Two Helices Against a Four-Helix Bundle

Our target is a four helix bundle protein from Bacteroidota.

Target sequence: MDCGHLILSLPTNVVNHAYSAQLIKSSSSVGANYRATRRAKSKADFINKFKIVEEETDESLFFLELIVEFNKEKRDKIAILYKEGEEILKIIVASLKTLRK
Starting binder, 82 residues: SEEEAREELERASDRAEALQERFRREQRDAVRRIFEIADSDDPSDEDIEEHLRLVNEVLDKRIYASLLPIAPAARYLASLDQ

Here is the predicted structure of the unmutated complex.
Amino acid sequence: MDCGHLILSLPTNVVNHAYSAQLIKSSSSVGANYRATRRAKSKADFINKFKIVEEETDESLFFLELIVEFNKEKRDKIAILYKEGEEILKIIVASLKTLRK
Amino acid sequence: SEEEAREELERASDRAEALQERFRREQRDAVRRIFEIADSDDPSDEDIEEHLRLVNEVLDKRIYASLLPIAPAARYLASLDQ
């Protein structure tokens, strides 16, 4: 399951709509900024874009936490996606640590 | 129909989960090496180059499979099954 498929699977209500809109924005920003790293003009530019990827990945995890609190029946599916996002975040953090050495 | 759309969403979700699990399994050694280099006190230039190559290879697949909106994610996932 990915963020888009999760969002489409949720019942329609005010809470889910609000949190899903935020998750769409943050997860789309992760992808967009990761793509942008391919066109970085310098090492410093690459690091700055990768920091945005880190921040937006972390924000995506936060909205997944909020979504699960109001959609307990989706807990197992959300947990799979959350764990994947945590691993992605750890890889990004490790890369930023290595690049700053 | 609404039922057909729901069934299609479930199939797409199952494919995405299977793909995520496949990547996680296939990339286990690469991820281990990524962290090994990151935890090194004095990595060589060659180690740093290897680290960045592995990070790009891992993230190219994992980010698009997990964190993208549905339409771009669906197109990306379809391209991987070719």

Every structure, contact and binding outcome you hear about here is computed by a model; none has been measured.

1. Round 1 takes the starting binder and makes three substitutions at once, Q20E/I37L/S66R. Q20, on helix 1, hydrogen-bonds through its side chain to the backbone of the target's M1. I37, also on helix 1, only grazes the target's T98 and K101. S66, on helix 2, shares a backbone-to-backbone hydrogen bond with the target's C3. The Q20E/I37L/S66R variant of this binder is predicted to be a far weaker binder than the working design, so the starting binder stays. E20 has no lasting contact, R66 makes only light ones, and the binder's L9 comes away from the target's H5 and L8. The lost hydrogen bonds may contribute, but three changes arrived together and none can be singled out.

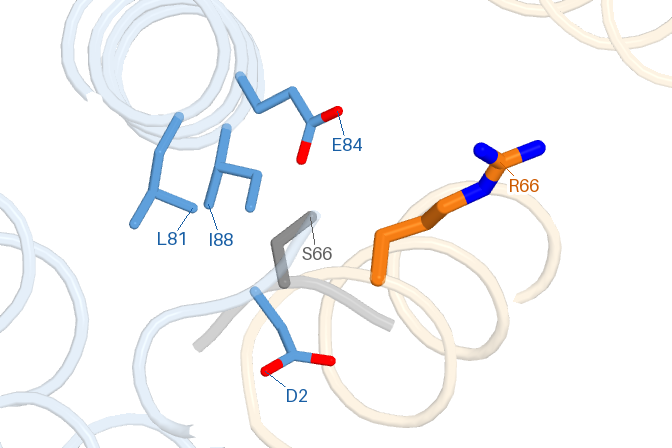
Close-up of S66R, with the old side chain in gray, the new one in orange, and the target's D2, L81, E84 and I88 in blue. Throughout, dashed lines are the polar contacts of just the one model drawn; the discussion ignores those that don't recur across predictions.

2. Round 2 is a single substitution on helix 1, A16S. A16 rests its small methyl group against the target's M1. A16S against the target: favorable, by prediction, and S16 is carried forward. The new serine hydrogen-bonds to the target's D2. A likely reason is polarity: a hydroxyl can satisfy an acidic neighbor in a way a methyl cannot.

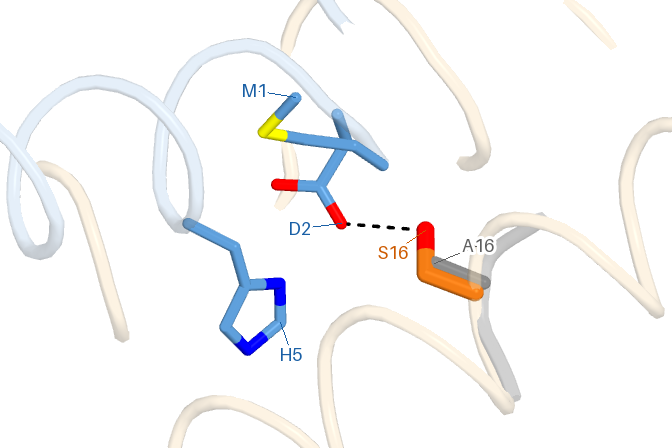
Close-up of A16S, with the target's M1, D2 and H5.

3. Round 3 moves to the middle of helix 2 with V55S. V55 sits against the target's F50, I91 and S95, a mostly greasy patch. Predicted binding with V55S improves, and the working design now carries S55. The serine gives up the greasy contacts for a hydrogen bond to the target's S95. The whole pose also shifts, bringing the binder's R6 and E10 onto the target's L8 and L9 onto G4, while E17 loses its salt bridge with K77. The gain may owe more to that resettling than to the serine itself, and the contacts don't settle which.

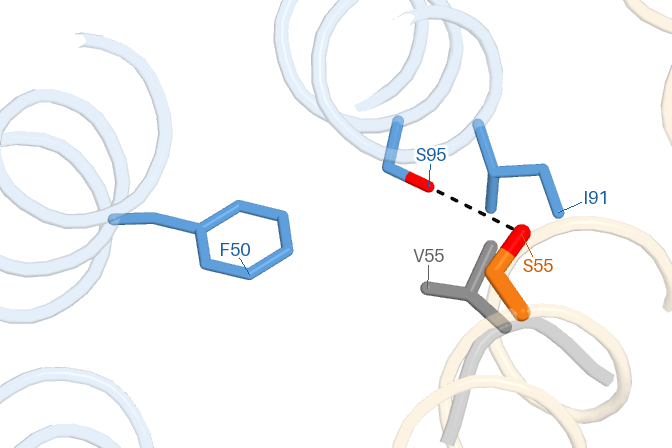
Close-up of V55S, with the target's F50, I91 and S95.

4. Round 4 goes to the start of helix 1 with R6E. R6 lies against the target's L8. R6E on the binder: predicted binding is well down against the working design, which keeps its arginine. E6 finds no lasting partner, the pose shifts again, and the binder's L9 and E10 let go of L8 too. Presumably the shorter, acidic glutamate is a poor substitute for arginine's long carbon chain beside a leucine.

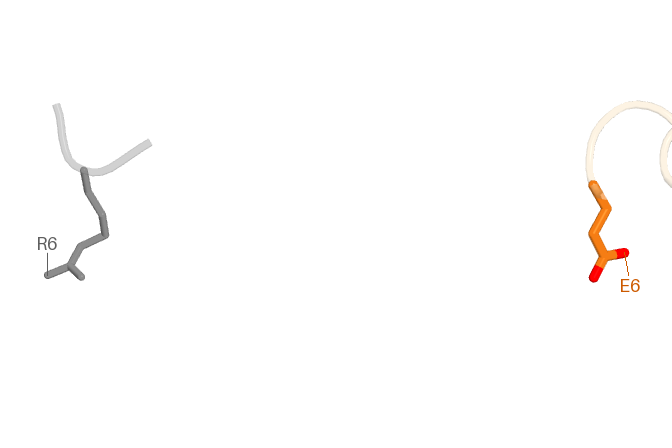
Close-up of R6E, with the old binder laid onto the new pose; no target residue is close enough to be drawn.

5. Round 5 stays on helix 1 with E10D, which keeps the charge and shortens the side chain. E10 lies against the target's L8. For variant E10D, the predicted affinity for the target is similar to the working design's, and E10 stays. D10 leaves L8 but hydrogen-bonds to the target's H5, through both backbone and side chain. One contact seems to pay for the other.

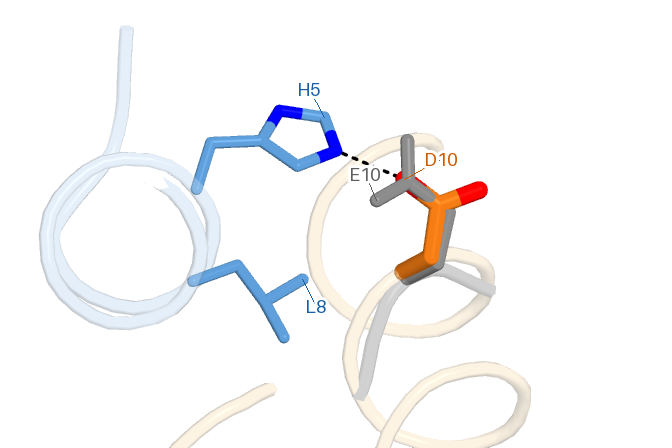
Close-up of E10D, with the target's H5 and L8.

6. Round 6 combines three substitutions on helix 2, L52M/S55V/Y64G. L52 touches the target's S95, T98 and L99. S55 holds its hydrogen bond to S95, and Y64 has no lasting contact. Next to the working design, the L52M/S55V/Y64G variant is predicted to bind the target better, and all three changes are carried forward. M52 now reaches the target's F46 as well as L99, and V55 is back against F50, I91 and S95. More greasy contact probably helps, though the round cannot divide the credit, and G64 still touches nothing steadily.

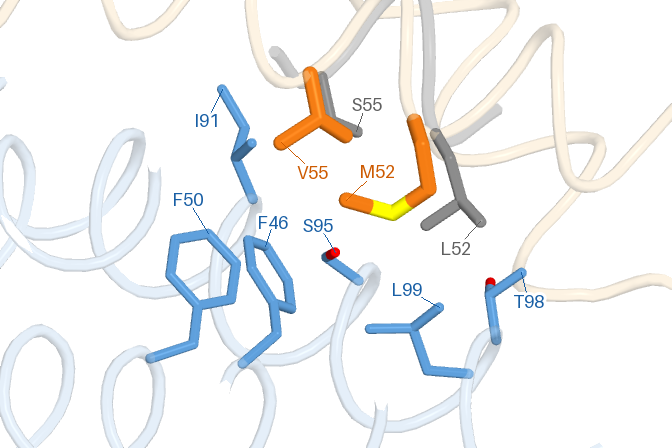
Close-up of L52M and S55V, with the target's F46, F50, I91, S95, T98 and L99.

7. Round 7 reverses a charge on helix 1 with R24E. R24 forms a salt bridge with the target's E84 and lies along it. The R24E variant is predicted to be a far weaker binder than the working design, so R24 stays. E24 has no lasting contact, and the binder's R6 and L9 lose their places on the target's L8 and G4. The simplest inference is charge: an acid cannot pair with the target's acid.

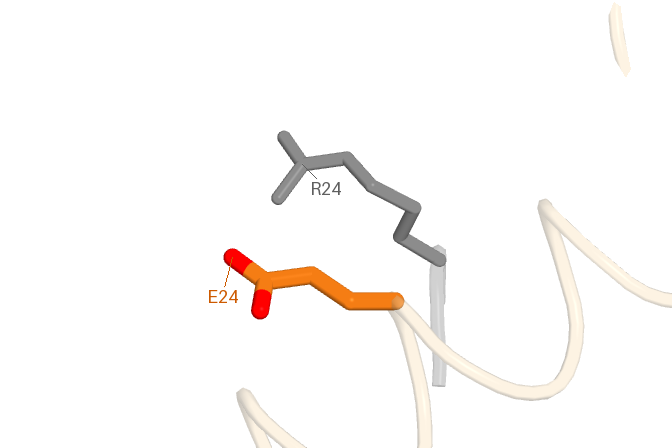
Close-up of R24E, with the old binder laid onto the new pose; no target residue is close enough to be drawn.

8. Round 8 brings E10D/A38S/M52L. E10 touches the target's L8. A38, near the end of helix 1, sits against A94 while its backbone hydrogen-bonds to K97. M52 covers F46 and L99. E10D/A38S/M52L against the target: strongly unfavorable, by prediction, and nothing is carried forward. D10 is left without a lasting contact, S38 keeps A94 but shifts its backbone bond to K101, and L52 loses F46. Any of these could matter, and the round doesn't separate them.

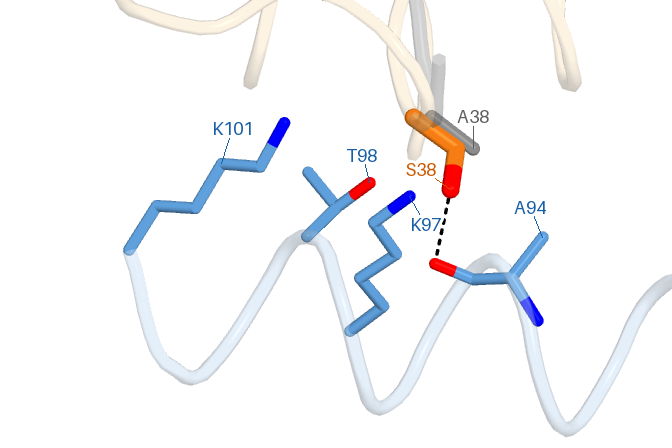
Close-up of A38S, with the target's A94, K97, T98 and K101.

9. Round 9 swaps one greasy side chain for its isomer on helix 2, I70L. I70 rests against the target's I24. Predicted binding with I70L holds level, and the working design keeps I70. L70 turns to the target's S27 and S28 instead. The two side chains match in size and greasiness, which may be why the exchange costs nothing.

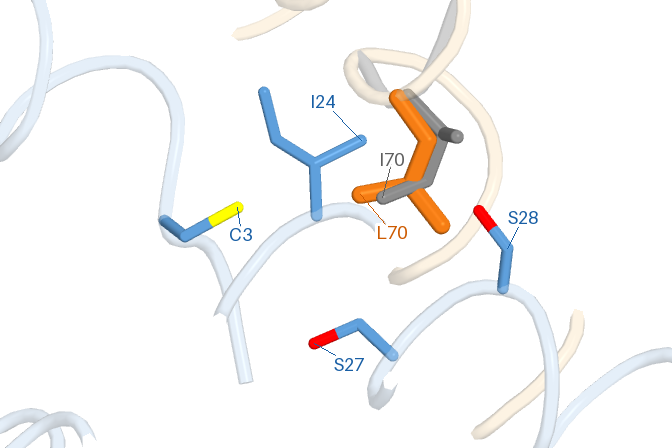
Close-up of I70L, with the target's C3, I24, S27 and S28.

10. Round 10 returns to helix 1 with D14N, which removes a charge and barely alters size. D14 hydrogen-bonds to the target's H5. D14N on the binder: predicted binding is far down against the working design, and D14 stays. N14 has no lasting contact, and again R6 and L9 come off the target's L8 and G4. The negative charge probably matters here, since an acid suits a histidine better than a neutral amide does.

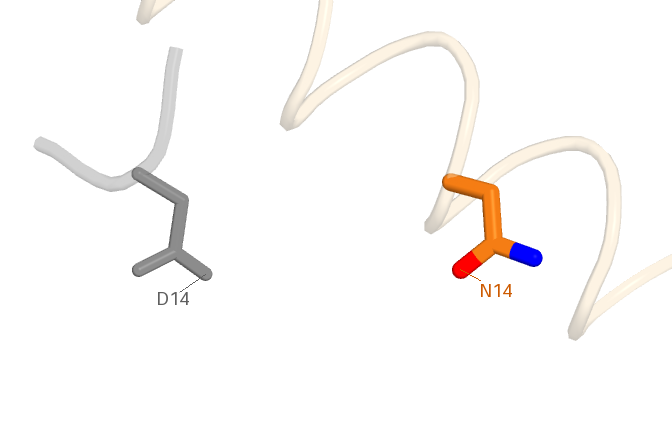
Close-up of D14N, with the old binder laid onto the new pose; no target residue is close enough to be drawn.

11. Round 11 tries P69A on helix 2. P69 makes only glancing contact with the target's D2 and G4. For variant P69A, the predicted affinity is similar to the working design's, and P69 stays. A69 still brushes D2. With so little contact at stake, a flat result is unsurprising.

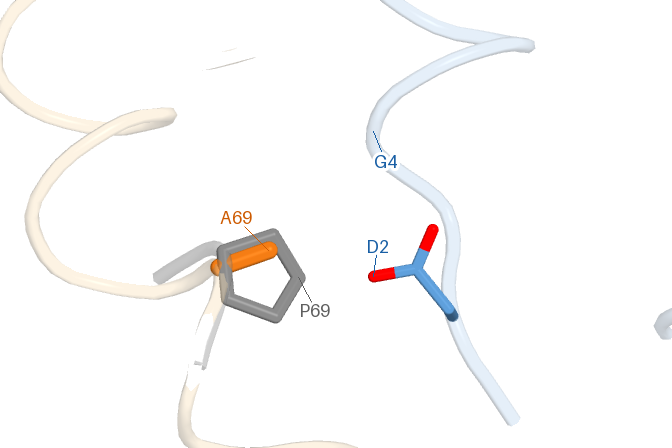
Close-up of P69A, with the target's D2 and G4.

12. Round 12 joins R24H/N56Q/L77I. R24 has its salt bridge with the target's E84. N56, on helix 2, hydrogen-bonds through its backbone to Y34. L77, further along helix 2, nestles among H17, S20, A21 and I24. Next to the working design, the R24H/N56Q/L77I variant is predicted to bind the target far worse, and it is set aside. Q56 keeps the backbone bond, and I77 keeps its neighbors and adds I7, but H24 touches nothing steadily. The lost salt bridge is the likeliest culprit, though not a proven one.

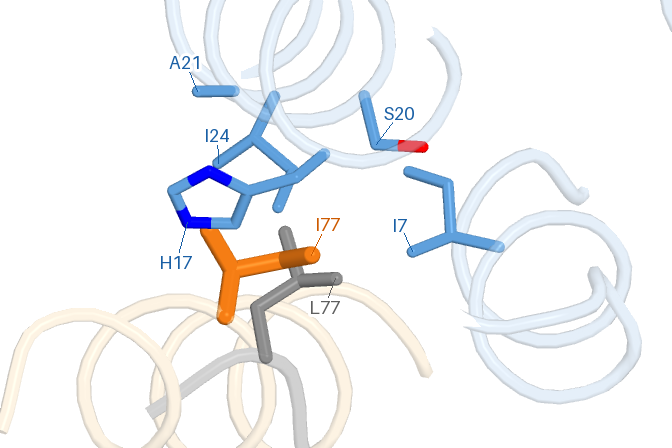
Close-up of L77I, with the target's I7, H17, S20, A21 and I24.

13. Round 13 makes one substitution at the start of helix 2, I48T. I48 lightly touches the target's T98. The I48T variant is predicted to be a far weaker binder than the working design, so I48 stays. T48 touches T98 just as lightly, so its own contacts don't explain the drop. What does change is distant: R6 and L9 lose the target's L8 and G4.

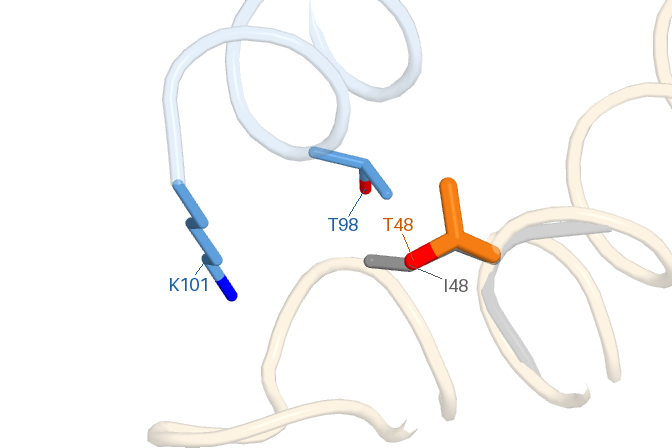
Close-up of I48T, with the target's T98 and K101.

14. Round 14 puts an aromatic ring on helix 2 with M52F. M52 covers the target's F46 and L99. M52F against the target: no effect, by prediction, and M52 stays. F52 gives up F46 but gains S95 and T98 while holding L99. Its bulk appears to make up for the lost contact.

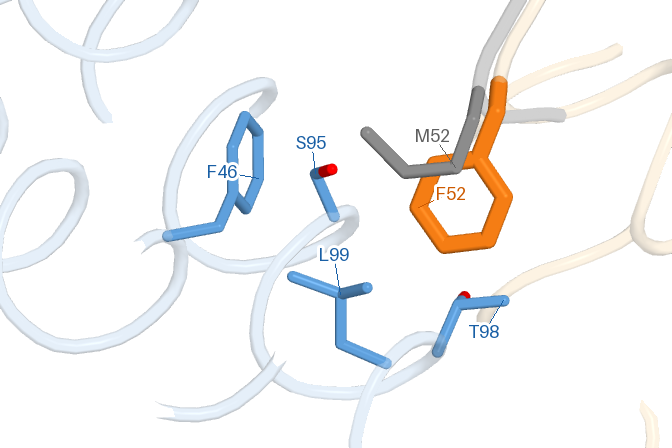
Close-up of M52F, with the target's F46, S95, T98 and L99.

15. Round 15 tests the same position with M52L. M52 again starts on the target's F46 and L99. Predicted binding with M52L worsens sharply, and methionine stays. L52 keeps only L99, and R6 and L9 lose their contacts at the far end. Leucine is probably too short to cover what methionine or phenylalanine covers here.

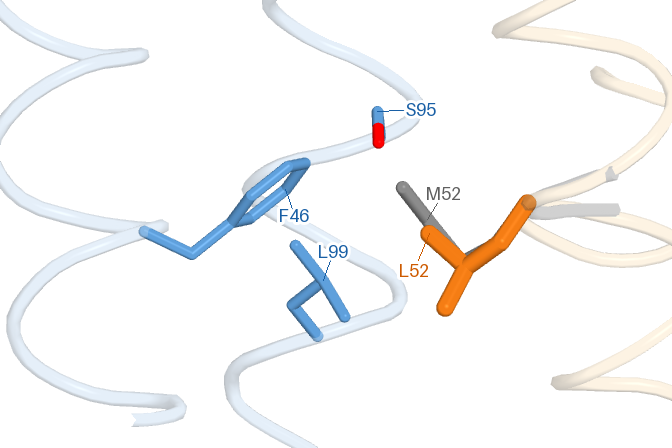
Close-up of M52L, with the target's F46, S95 and L99.

16. Round 16 combines L9K/F35H/I48M. L9 sits on the target's G4 and L8. F35, on helix 1, covers K90, I91 and A94, and I48 brushes T98. L9K/F35H/I48M on the binder: predicted binding is far down against the working design, which stands unchanged. K9 touches nothing steadily and H35 keeps only K90, while M48 sits more firmly on T98. Two greasy contacts shrink together, a plausible cause that the round cannot divide.

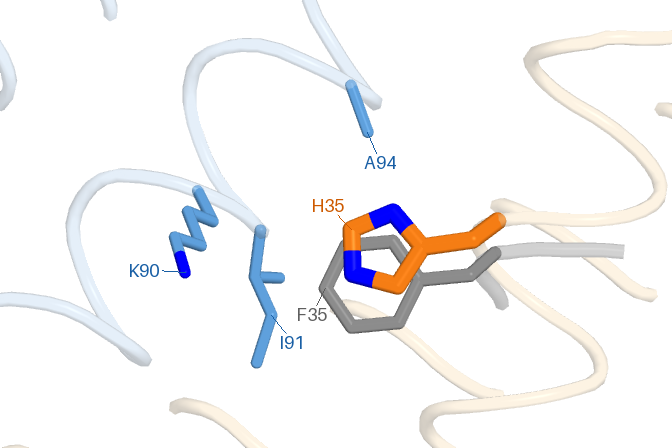
Close-up of F35H, with the target's K90, I91 and A94.

The best design overall is therefore the one from round 6. It differs from the starting binder by A16S/L52M/Y64G, with V55 restored, and is predicted to bind far better than that start.

Final binder: SEEEAREELERASDRSEALQERFRREQRDAVRRIFEIADSDDPSDEDIEEHMRLVNEVLDKRIGASLLPIAPAARYLASLDQ

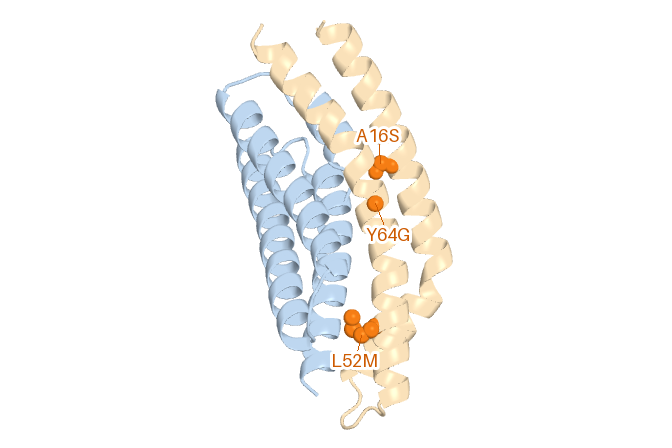
The whole final complex, with the target in pale blue, the binder in pale orange, and the side chains that differ from the start as orange spheres.

So what does this target want from a binder? The predictions favor a greasy seam with charges placed around it. On helix 2, position 52 wants a long or bulky greasy side chain: methionine and phenylalanine do equally well, and leucine falls short. V55 suits the target's F50 and I91, but serine also did well in an earlier pose, so that preference is tentative. L59, I63 and L67 extend the seam, though no round tests them. L77 does too, and its one test came in company. On helix 1, F35 and L9 look worth keeping greasy, on the evidence of a single combined round.

The charges look exacting. Position 24 wants a positive partner for the target's E84, position 14 an acid beside H5, and position 6 an arginine along L8. D60, untested, pairs with R38. At position 16, a small polar serine beside D2 is favored over alanine. Positions 10, 69 and 70 tolerate close relatives, at least when changed alone.

What to avoid, then, is reversing the charge at 6 or 24, neutralizing 14, shortening 52, or placing threonine at 48, even though the contacts there don't say why. Watch the start of helix 1 as well: in many of the weaker predictions, R6 and L9 let go of the target even when the substitution lies elsewhere.